The target is an NLPC/P60 domain endopeptidase from unclassified Caudoviricetes.

Target sequence: MIIPYHREKFNCAHYAVGRINEIYGANITIEDGQEWQSSFLPYMRKHFKPIKTPIDNCLVVMTNSSGGLHLGIYDRRHVAHNYSERTGGGSVIMSDMGTIRALYKRVRFYAYSKTV

Starting nanobody, numbered sequentially along the chain: QVQLQESGGGLVQAGGSLRLSCTTSGFTRSIALVSWFRQAPGEEREFVGAIITISGGTDYADSVKGRFTISRDNAKNTFYLQMNSLKTEDTAVYYCAAITWSSLYRLTDFEFQYWGQGTQVTVSS

Modelled complex:
Amino acid sequence: MIIPYHREKFNCAHYAVGRINEIYGANITIEDGQEWQSSFLPYMRKHFKPIKTPIDNCLVVMTNSSGGLHLGIYDRRHVAHNYSERTGGGSVIMSDMGTIRALYKRVRFYAYSKTV
Amino acid sequence: QVQLQESGGGLVQAGGSLRLSCTTSGFTRSIALVSWFRQAPGEEREFVGAIITISGGTDYADSVKGRFTISRDNAKNTFYLQMNSLKTEDTAVYYCAAITWSSLYRLTDFEFQYWGQGTQVTVSS
């Protein structure tokens, strides 16, 4: 069964945060109905550092032309992300960096910070 | 290893209820999704429902919507399928299946990595 993109149940932030929790042992949650940008961005700024050159498993923050944010995880010159299709639905896909840079106005990379 | 173990199957009268459990162990990576499937004799395995671990979001097959509920107990590493208003056509072997976050990007057809052995549910009239 393919699990489709869902704005509230399974969006780009759910996938990205799930991968961060898996990779780094973090315990970030996104509650039903919670606006992820207001709750996750402060966490990201505290526990992630910007990097110029992406590394495998780093966070990818993508900004569309309207200023909206999209999240993914970098893996070997691709971004793994839960991508919403215009016609509804969508799924977790791997997109090469060329495609990502063509689709988004801005692409930034962030590495998880070691705990102090 | 990684193990999924179903339990809670049995014989129940139509209109009755039953709760299945799927206990997970040995996972070194985080589970993203747990799904329940069922298979009646001579039929293909069919999707029953799924839960996405990070949000608790659920989805169900039309045939069970409103009657079946999936939930989770993180402290026990256990997922549940609560089956209410059971019908004879719900008779099947029920399986739980899991996939990790790292495997979700496999792209063409989503395939579950881990399966339990199944538990029999028999609904008598």
């Amino acid at each position: 069964m393919i699990i489709p993109y869902h704005r509230e149940k399974f969006n780009c932030a759910h996938y990205a945060v799930g991968r961060i929790n898996e990779i780094y042992g973090a315990n970030i949650t996104i509650e039903d109905g919670q606006e992820w940008q207001s709750s996750f961005l402060p966490y990201m700024r505290k526990h992630f550092k910007p990097i110029k050159t992406p590394i495998d498993n780093c966070l990818v923050v993508m900004t569309n032309s309207s200023g909206g944010l999209h999240l993914g995880i970098y893996d070997r010159r691709h971004v793994a992300h839960n991508y919403s299709e215009r016609t509804g639905g969508g799924s977790v896909i791997m997109s090469d960096m060329g495609t990502i840079r063509a689709l988004y106005k801005r692409v930034r990379f962030y590495a998880y910070s070691k705990t102090v | 290893q990684v193990q999924l173990q179903e339990s809670g199957g049995g014989l129940v009268q139509a209109g009755g209820s039953l709760r299945l459990s799927c206990t997970t162990s040995g996972f070194t990576r985080s589970i993203a999704l747990v799904s329940w499937f069922r298979q009646a004799p001579g039929e293909e395995r069919e999707f029953v429902g799924a839960i996405i671990t990070i949000s608790g979001g659920t989805d169900y097959a039309d045939s069970v919507k409103g009657r079946f509920t999936i939930s989770r107990d993180n402290a026990k590493n256990t997922f549940y399928l609560q089956m209410n208003s059971l019908k004879t056509e719900d008779t099947a072997v029920y399986y739980c299946a899991a996939i990790t976050w790292s495997s979700l990007y496999r792209l063409t057809d989503f395939e579950f990595q881990y399966w339990g052995q199944g538990t029999q549910v028999t609904v008598s009239s």

All structures and outcomes here are computed predictions, and none has been tested in the lab.

## W101→N

What happens when the binder's CDR3 tryptophan becomes asparagine? W101→N is predicted to diminish binding, so the starting design remains the current lead. W101 lies against the target's F10 and the helix residues H14, Y15, G18, R19 and E22. With asparagine, the binder cannot be placed reliably, probably because a small polar side chain cannot cover so broad a surface.

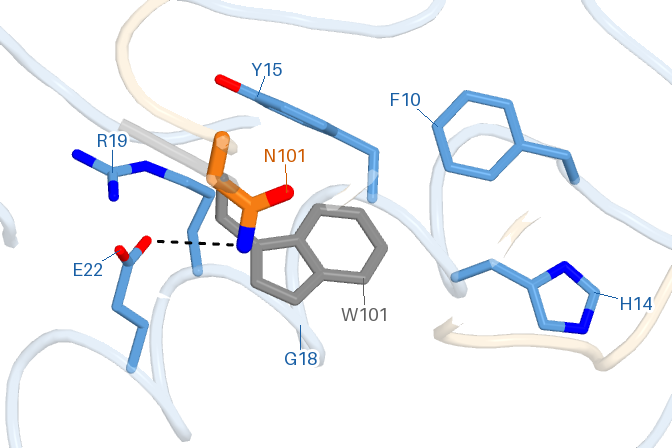
W101→N, with the old side chain in gray, the new one in orange, and target residues F10, H14, Y15, G18, R19 and E22 in blue. The close-ups each come from a single predicted structure, whose polar contacts are dashed; only those that persist from model to model count as bonds in the text.

## F27→Y

Does adding a hydroxyl in CDR1 matter? F27→Y ranks far higher and becomes the current lead. The phenylalanine has no consistent contact with the target, whereas tyrosine rests against the target's E22 and hydrogen-bonds to its backbone. The binder's R29 also picks up target residues N21 and N27, although W101 loses its backbone hydrogen bond to E22. The hydroxyl plausibly helps anchor CDR1 to the helix.

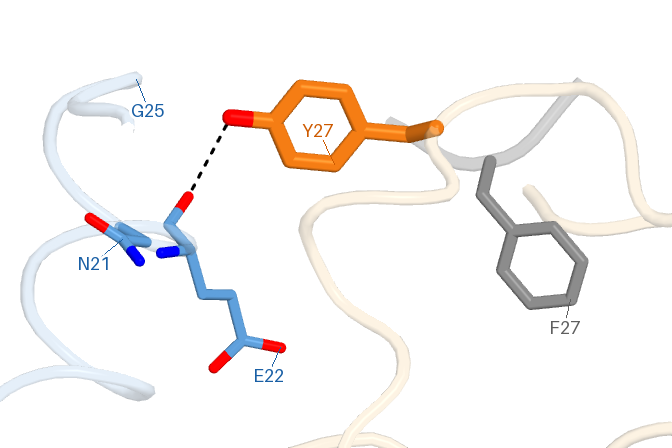
F27→Y near target residues N21, E22 and G25, with the old binder overlaid on the new pose.

## I54→Y

How does an aromatic ring fare at CDR2 position 54? I54→Y comes out behind in the prediction. Isoleucine sits against H14 and V17 of the target helix, while tyrosine gives these up and only grazes the target's I28. A compact, branched side chain seems to fit this surface better.

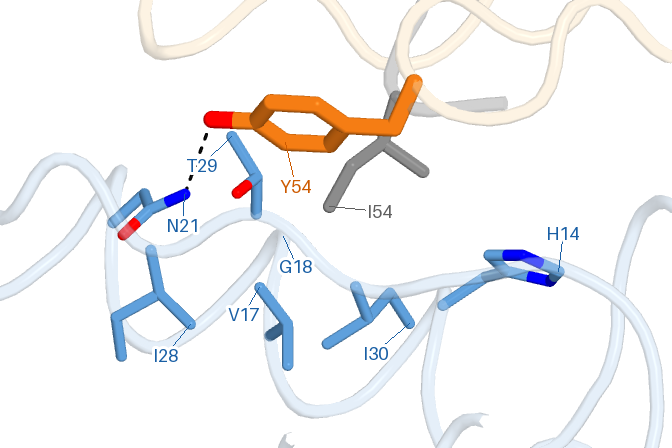
I54→Y with target residues including H14, V17 and I28.

## R29→N

What if CDR1's arginine becomes shorter and neutral? R29→N leaves predicted binding about the same and is not kept. Asparagine preserves the hydrogen bond to the target's A26 backbone, but loses the packing against N21 and G25 and the hydrogen bond to N27. Arginine's extra reach apparently adds little.

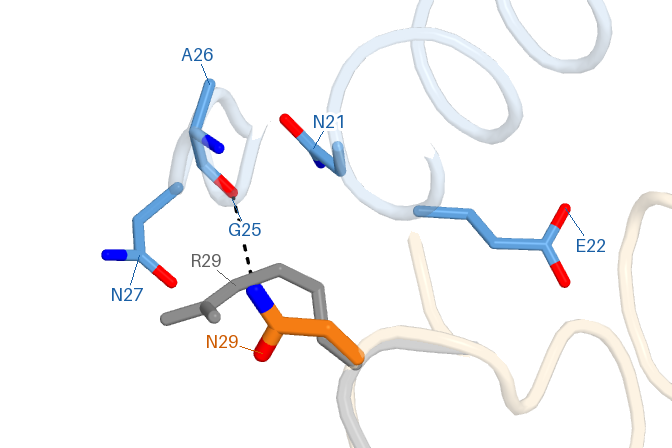
R29→N beside target residues N21, E22, G25, A26 and N27.

## I52→G

What does removing the side chain at CDR2 position 52 do? The I52→G mutant ranks far lower. Isoleucine meets the target's hydrophobic loop residues I3 and F10, and with glycine the binder's position becomes uncertain. Lost nonpolar packing is a likely cause, and a more flexible backbone may contribute.

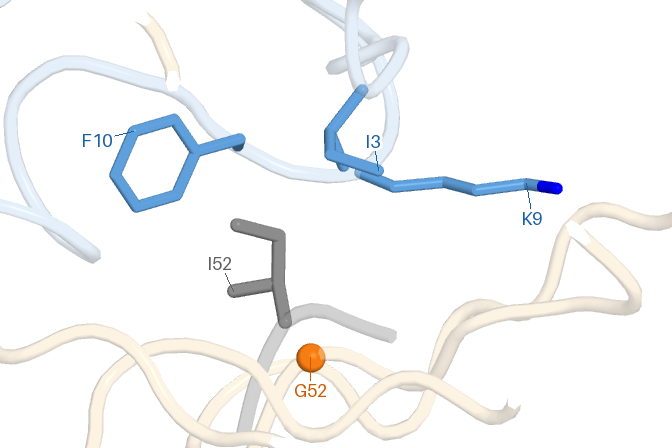
I52→G with target residues I3, K9 and F10.

## L107→I

Does the branching of CDR3 residue 107 matter? L107→I comes out about level in the prediction, and the current lead stands. Leucine touches the target's I2, while isoleucine finds no steady partner, which suggests that this contact is dispensable.

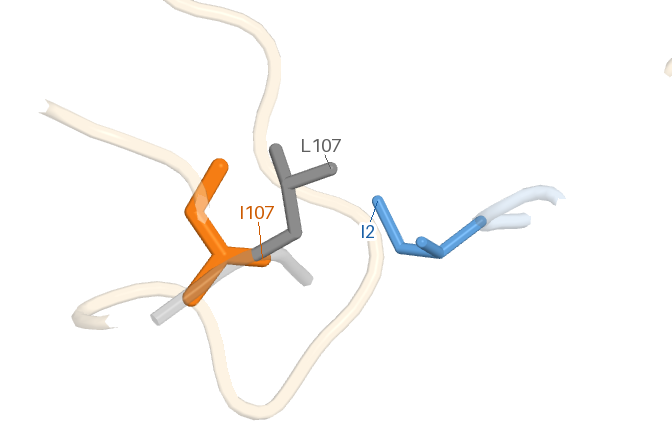
L107→I next to the target's I2.

## S55→E

How does CDR2 respond to a negative charge? S55→E is predicted to diminish binding. Serine nestles against the target's K9 and H14 and hydrogen-bonds to the K9 backbone. Glutamate merely brushes target residues H14, I30 and D32, and the binder's S102 loses a hydrogen bond to the target's E22. The site probably suits a short hydroxyl better than a long carboxylate.

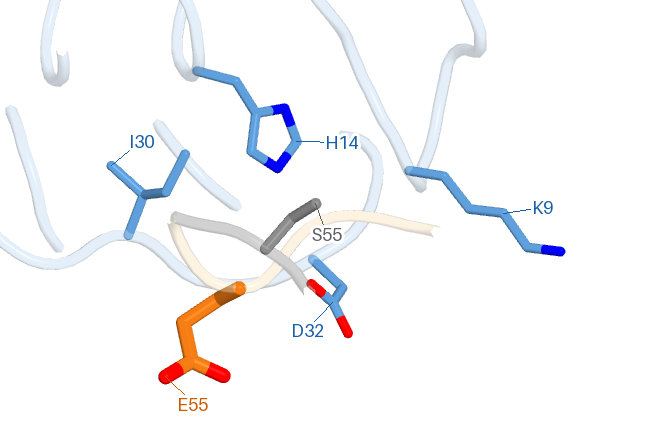
S55→E among target residues K9, H14, I30 and D32.

## W101→S

What about serine at binder position 101? W101→S falls far behind in the prediction. As with asparagine, no dependable binding arrangement emerges. Serine presumably offers too little surface to replace the indole ring across the target's F10 and helix.

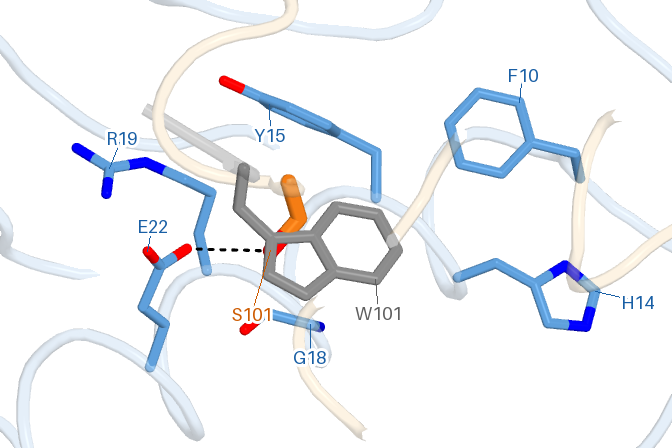
W101→S with the target's F10, H14, Y15, G18, R19 and E22.

## Y27→F, W101→L, Y105→R and L107→A

How does a CDR1 reversion combine with three CDR3 replacements? Together, Y27→F, W101→L, Y105→R and L107→A rank far lower. In the current lead, these positions respectively meet the target's E22, the helix face, V92 and M94, and I2. The mutant cannot be placed with confidence. Losing tryptophan is a reasonable suspect, but the effects cannot be separated.

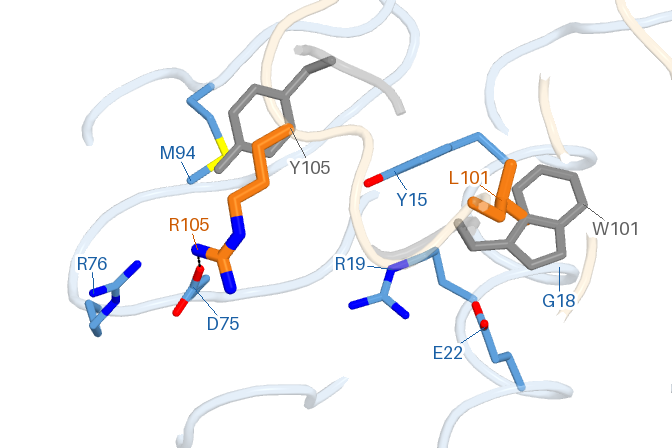
W101→L and Y105→R with target residues including Y15, R19, E22 and M94.

## W101→R

What does a long, charged side chain do at binder position 101? W101→R is predicted to diminish binding sharply. Tryptophan's contacts with the target's F10 and helix give way to an uncertain placement. Alongside the asparagine and serine results, this suggests that length is no substitute for a broad, mostly nonpolar ring.

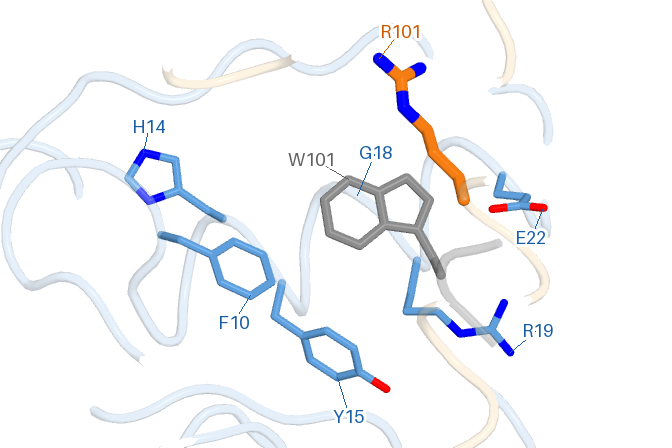
W101→R with target residues F10, H14, Y15, G18, R19 and E22.

## S30→G, S55→G, W101→L and Y105→R

What happens when all three CDRs change at once? The mutant carrying S30→G, S55→G, W101→L and Y105→R comes out far behind in the prediction. The binder's S30 normally touches the target's E22, and S55 bonds to the target's K9 backbone. Both side chains disappear along with the aromatics at 101 and 105, leaving no trustworthy pose. No single replacement can be blamed.

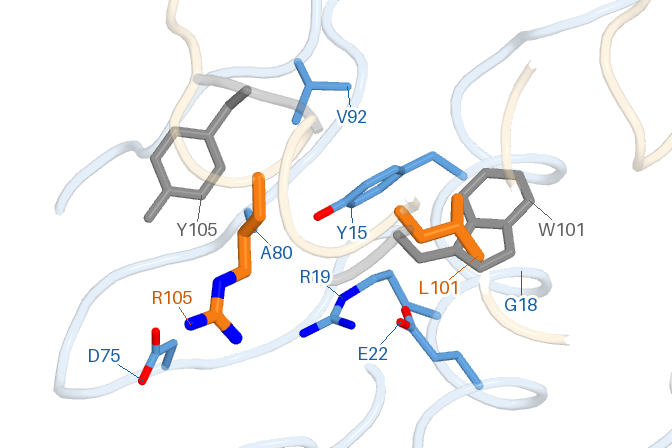
W101→L and Y105→R with target residues including Y15, E22, A80 and V92.

## I52→F

How does phenylalanine compare with isoleucine at CDR2 position 52? I52→F is predicted to boost binding, and this mutant becomes the current lead. The ring keeps the target's I3 and F10 and also reaches K9. Elsewhere, binder I54 gains the target's G18 and I30, and binder Y105 gains A80, though S102 loses a hydrogen bond to the target's E22. Given the glycine result, this patch appears to reward more hydrophobic surface.

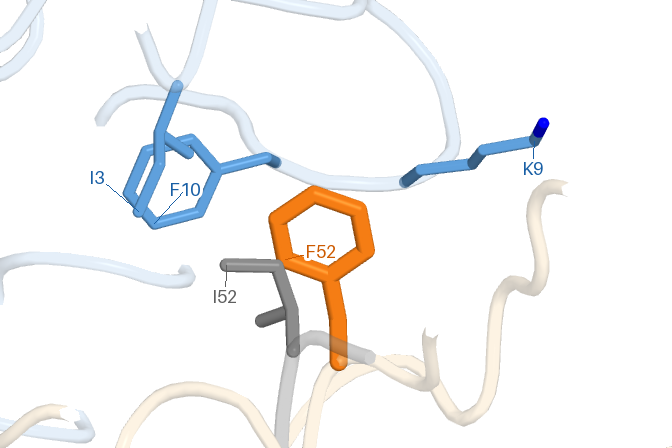
I52→F beside target residues I3, K9 and F10.

## F110→L

Does CDR3 position 110 need a ring? F110→L ranks about the same and is not carried forward. Phenylalanine contacts the target's M1 and I3 and forms a backbone-to-backbone hydrogen bond with M1. Leucine lacks that bond and lies against M1 and I2, while binder I54 loses the target's V17. The start of the target chain seems to accept either arrangement.

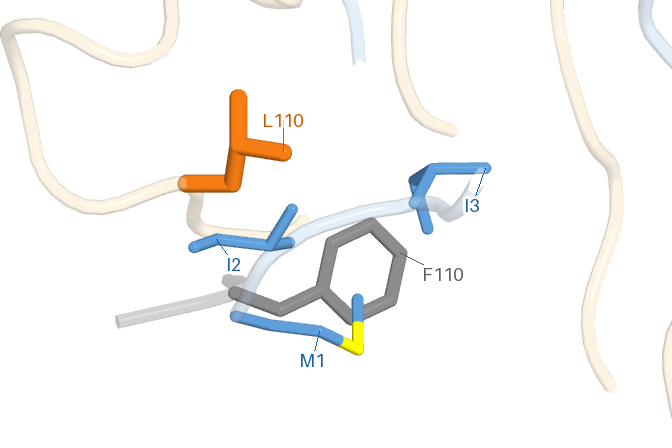
F110→L with the target's M1, I2 and I3.

## L104→R

What if CDR3's leucine 104 becomes arginine? L104→R ranks far lower than the current lead. Leucine sits in a hydrophobic cluster formed by the target's I3, F10, Y15 and V92, of which arginine retains only V92. The binder also loses S102's backbone hydrogen bond to target E22 and Y105's contact with V92. A charged group is probably a poor match for such nonpolar surroundings.

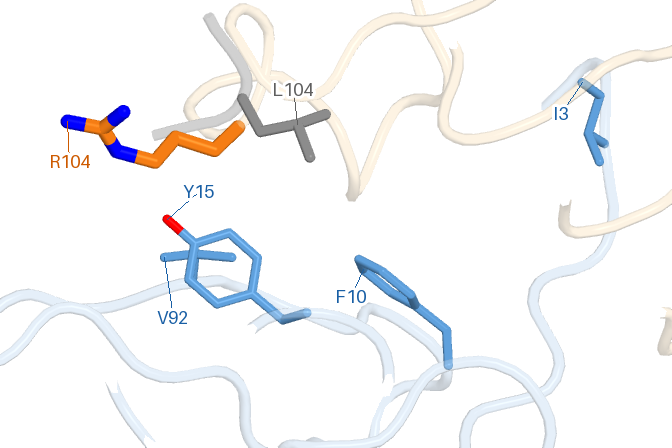
L104→R among target residues I3, F10, Y15 and V92.

## R29→N, I99→L, Y105→D and F110→R

How does R29→N fare alongside the CDR3 replacements I99→L, Y105→D and F110→R? The combination comes out ahead in the prediction and becomes the current lead.

Binder N29 hydrogen-bonds to the target backbone at N21 and A26, where arginine bonded to G25, A26 and N27. L99 settles against the target's I3, which isoleucine only skimmed. D105 keeps the target's M94 but loses A80 and V92, and R110 stays against the target's M1 without the backbone bond or the I3 contact.

Elsewhere, binder Y27 gains a hydrogen bond to the target's G25 backbone and S102 regains one to E22, while I54 loses the target's V17. Better packing at 99 and the rearranged hydrogen bonds may outweigh the losses, but the credit belongs to the whole set.

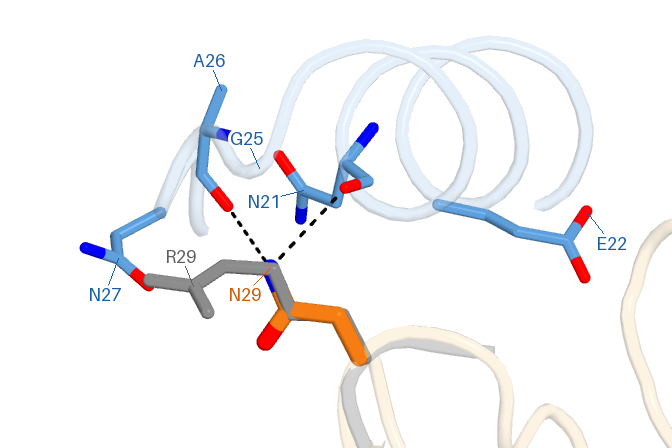
R29→N near target residues N21, E22, G25, A26 and N27.

## Y27→F, F52→N, W101→Y and R110→E

What do Y27→F, F52→N, W101→Y and R110→E do together? They are predicted to diminish binding greatly. The binder loses the hydroxyl near the target's E22 and G25 and the ring against I3, K9 and F10. It also has a smaller aromatic for the target helix and the opposite charge at the position that met M1. The resulting pose is too uncertain to show which change matters most.

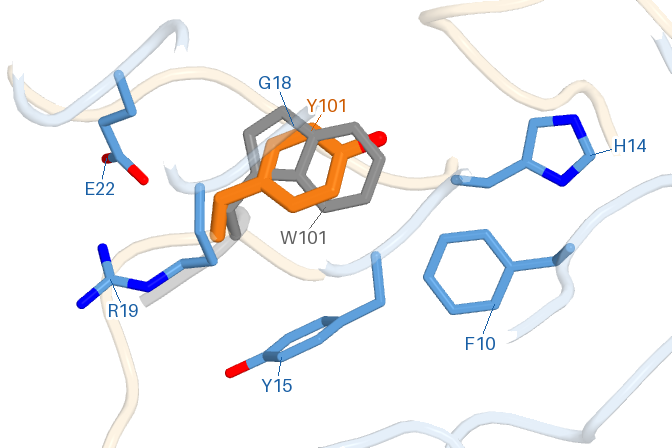
W101→Y with target residues F10, H14, Y15, G18, R19 and E22.

## What this target wants

The best design carries F27→Y, R29→N, I52→F, I99→L, Y105→D and F110→R. It ranks far higher than the start, and its interface is predicted with moderate confidence.

Final sequence: QVQLQESGGGLVQAGGSLRLSCTTSGYTNSIALVSWFRQAPGEEREFVGAIFTISGGTDYADSVKGRFTISRDNAKNTFYLQMNSLKTEDTAVYYCAALTWSSLDRLTDREFQYWGQGTQVTVSS

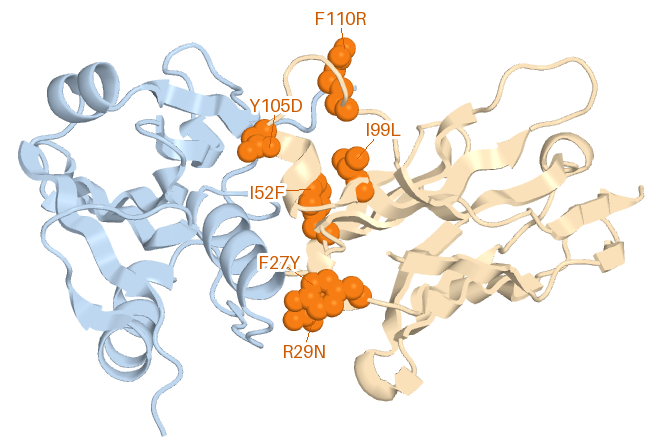
The final complex, with the target in pale blue, the binder in pale orange and the side chains that differ from the start as orange spheres.

The predictions favor a hydrophobic center on the binder: tryptophan at 101 across the target helix, leucine at 104 against the target's I3, F10, Y15 and V92, and phenylalanine at 52 over the target's I3, K9 and F10. Around it, they favor a compact isoleucine at 54 and side chains that hydrogen-bond to the target backbone, especially tyrosine at 27 and serine at 55.

Binder positions 29, 107 and 110 look more tolerant, while L99, D105 and R110 are supported only in combination. The predictions argue against small polar or charged residues at 101, glycine at 52, arginine at 104, tyrosine at 54 and glutamate at 55.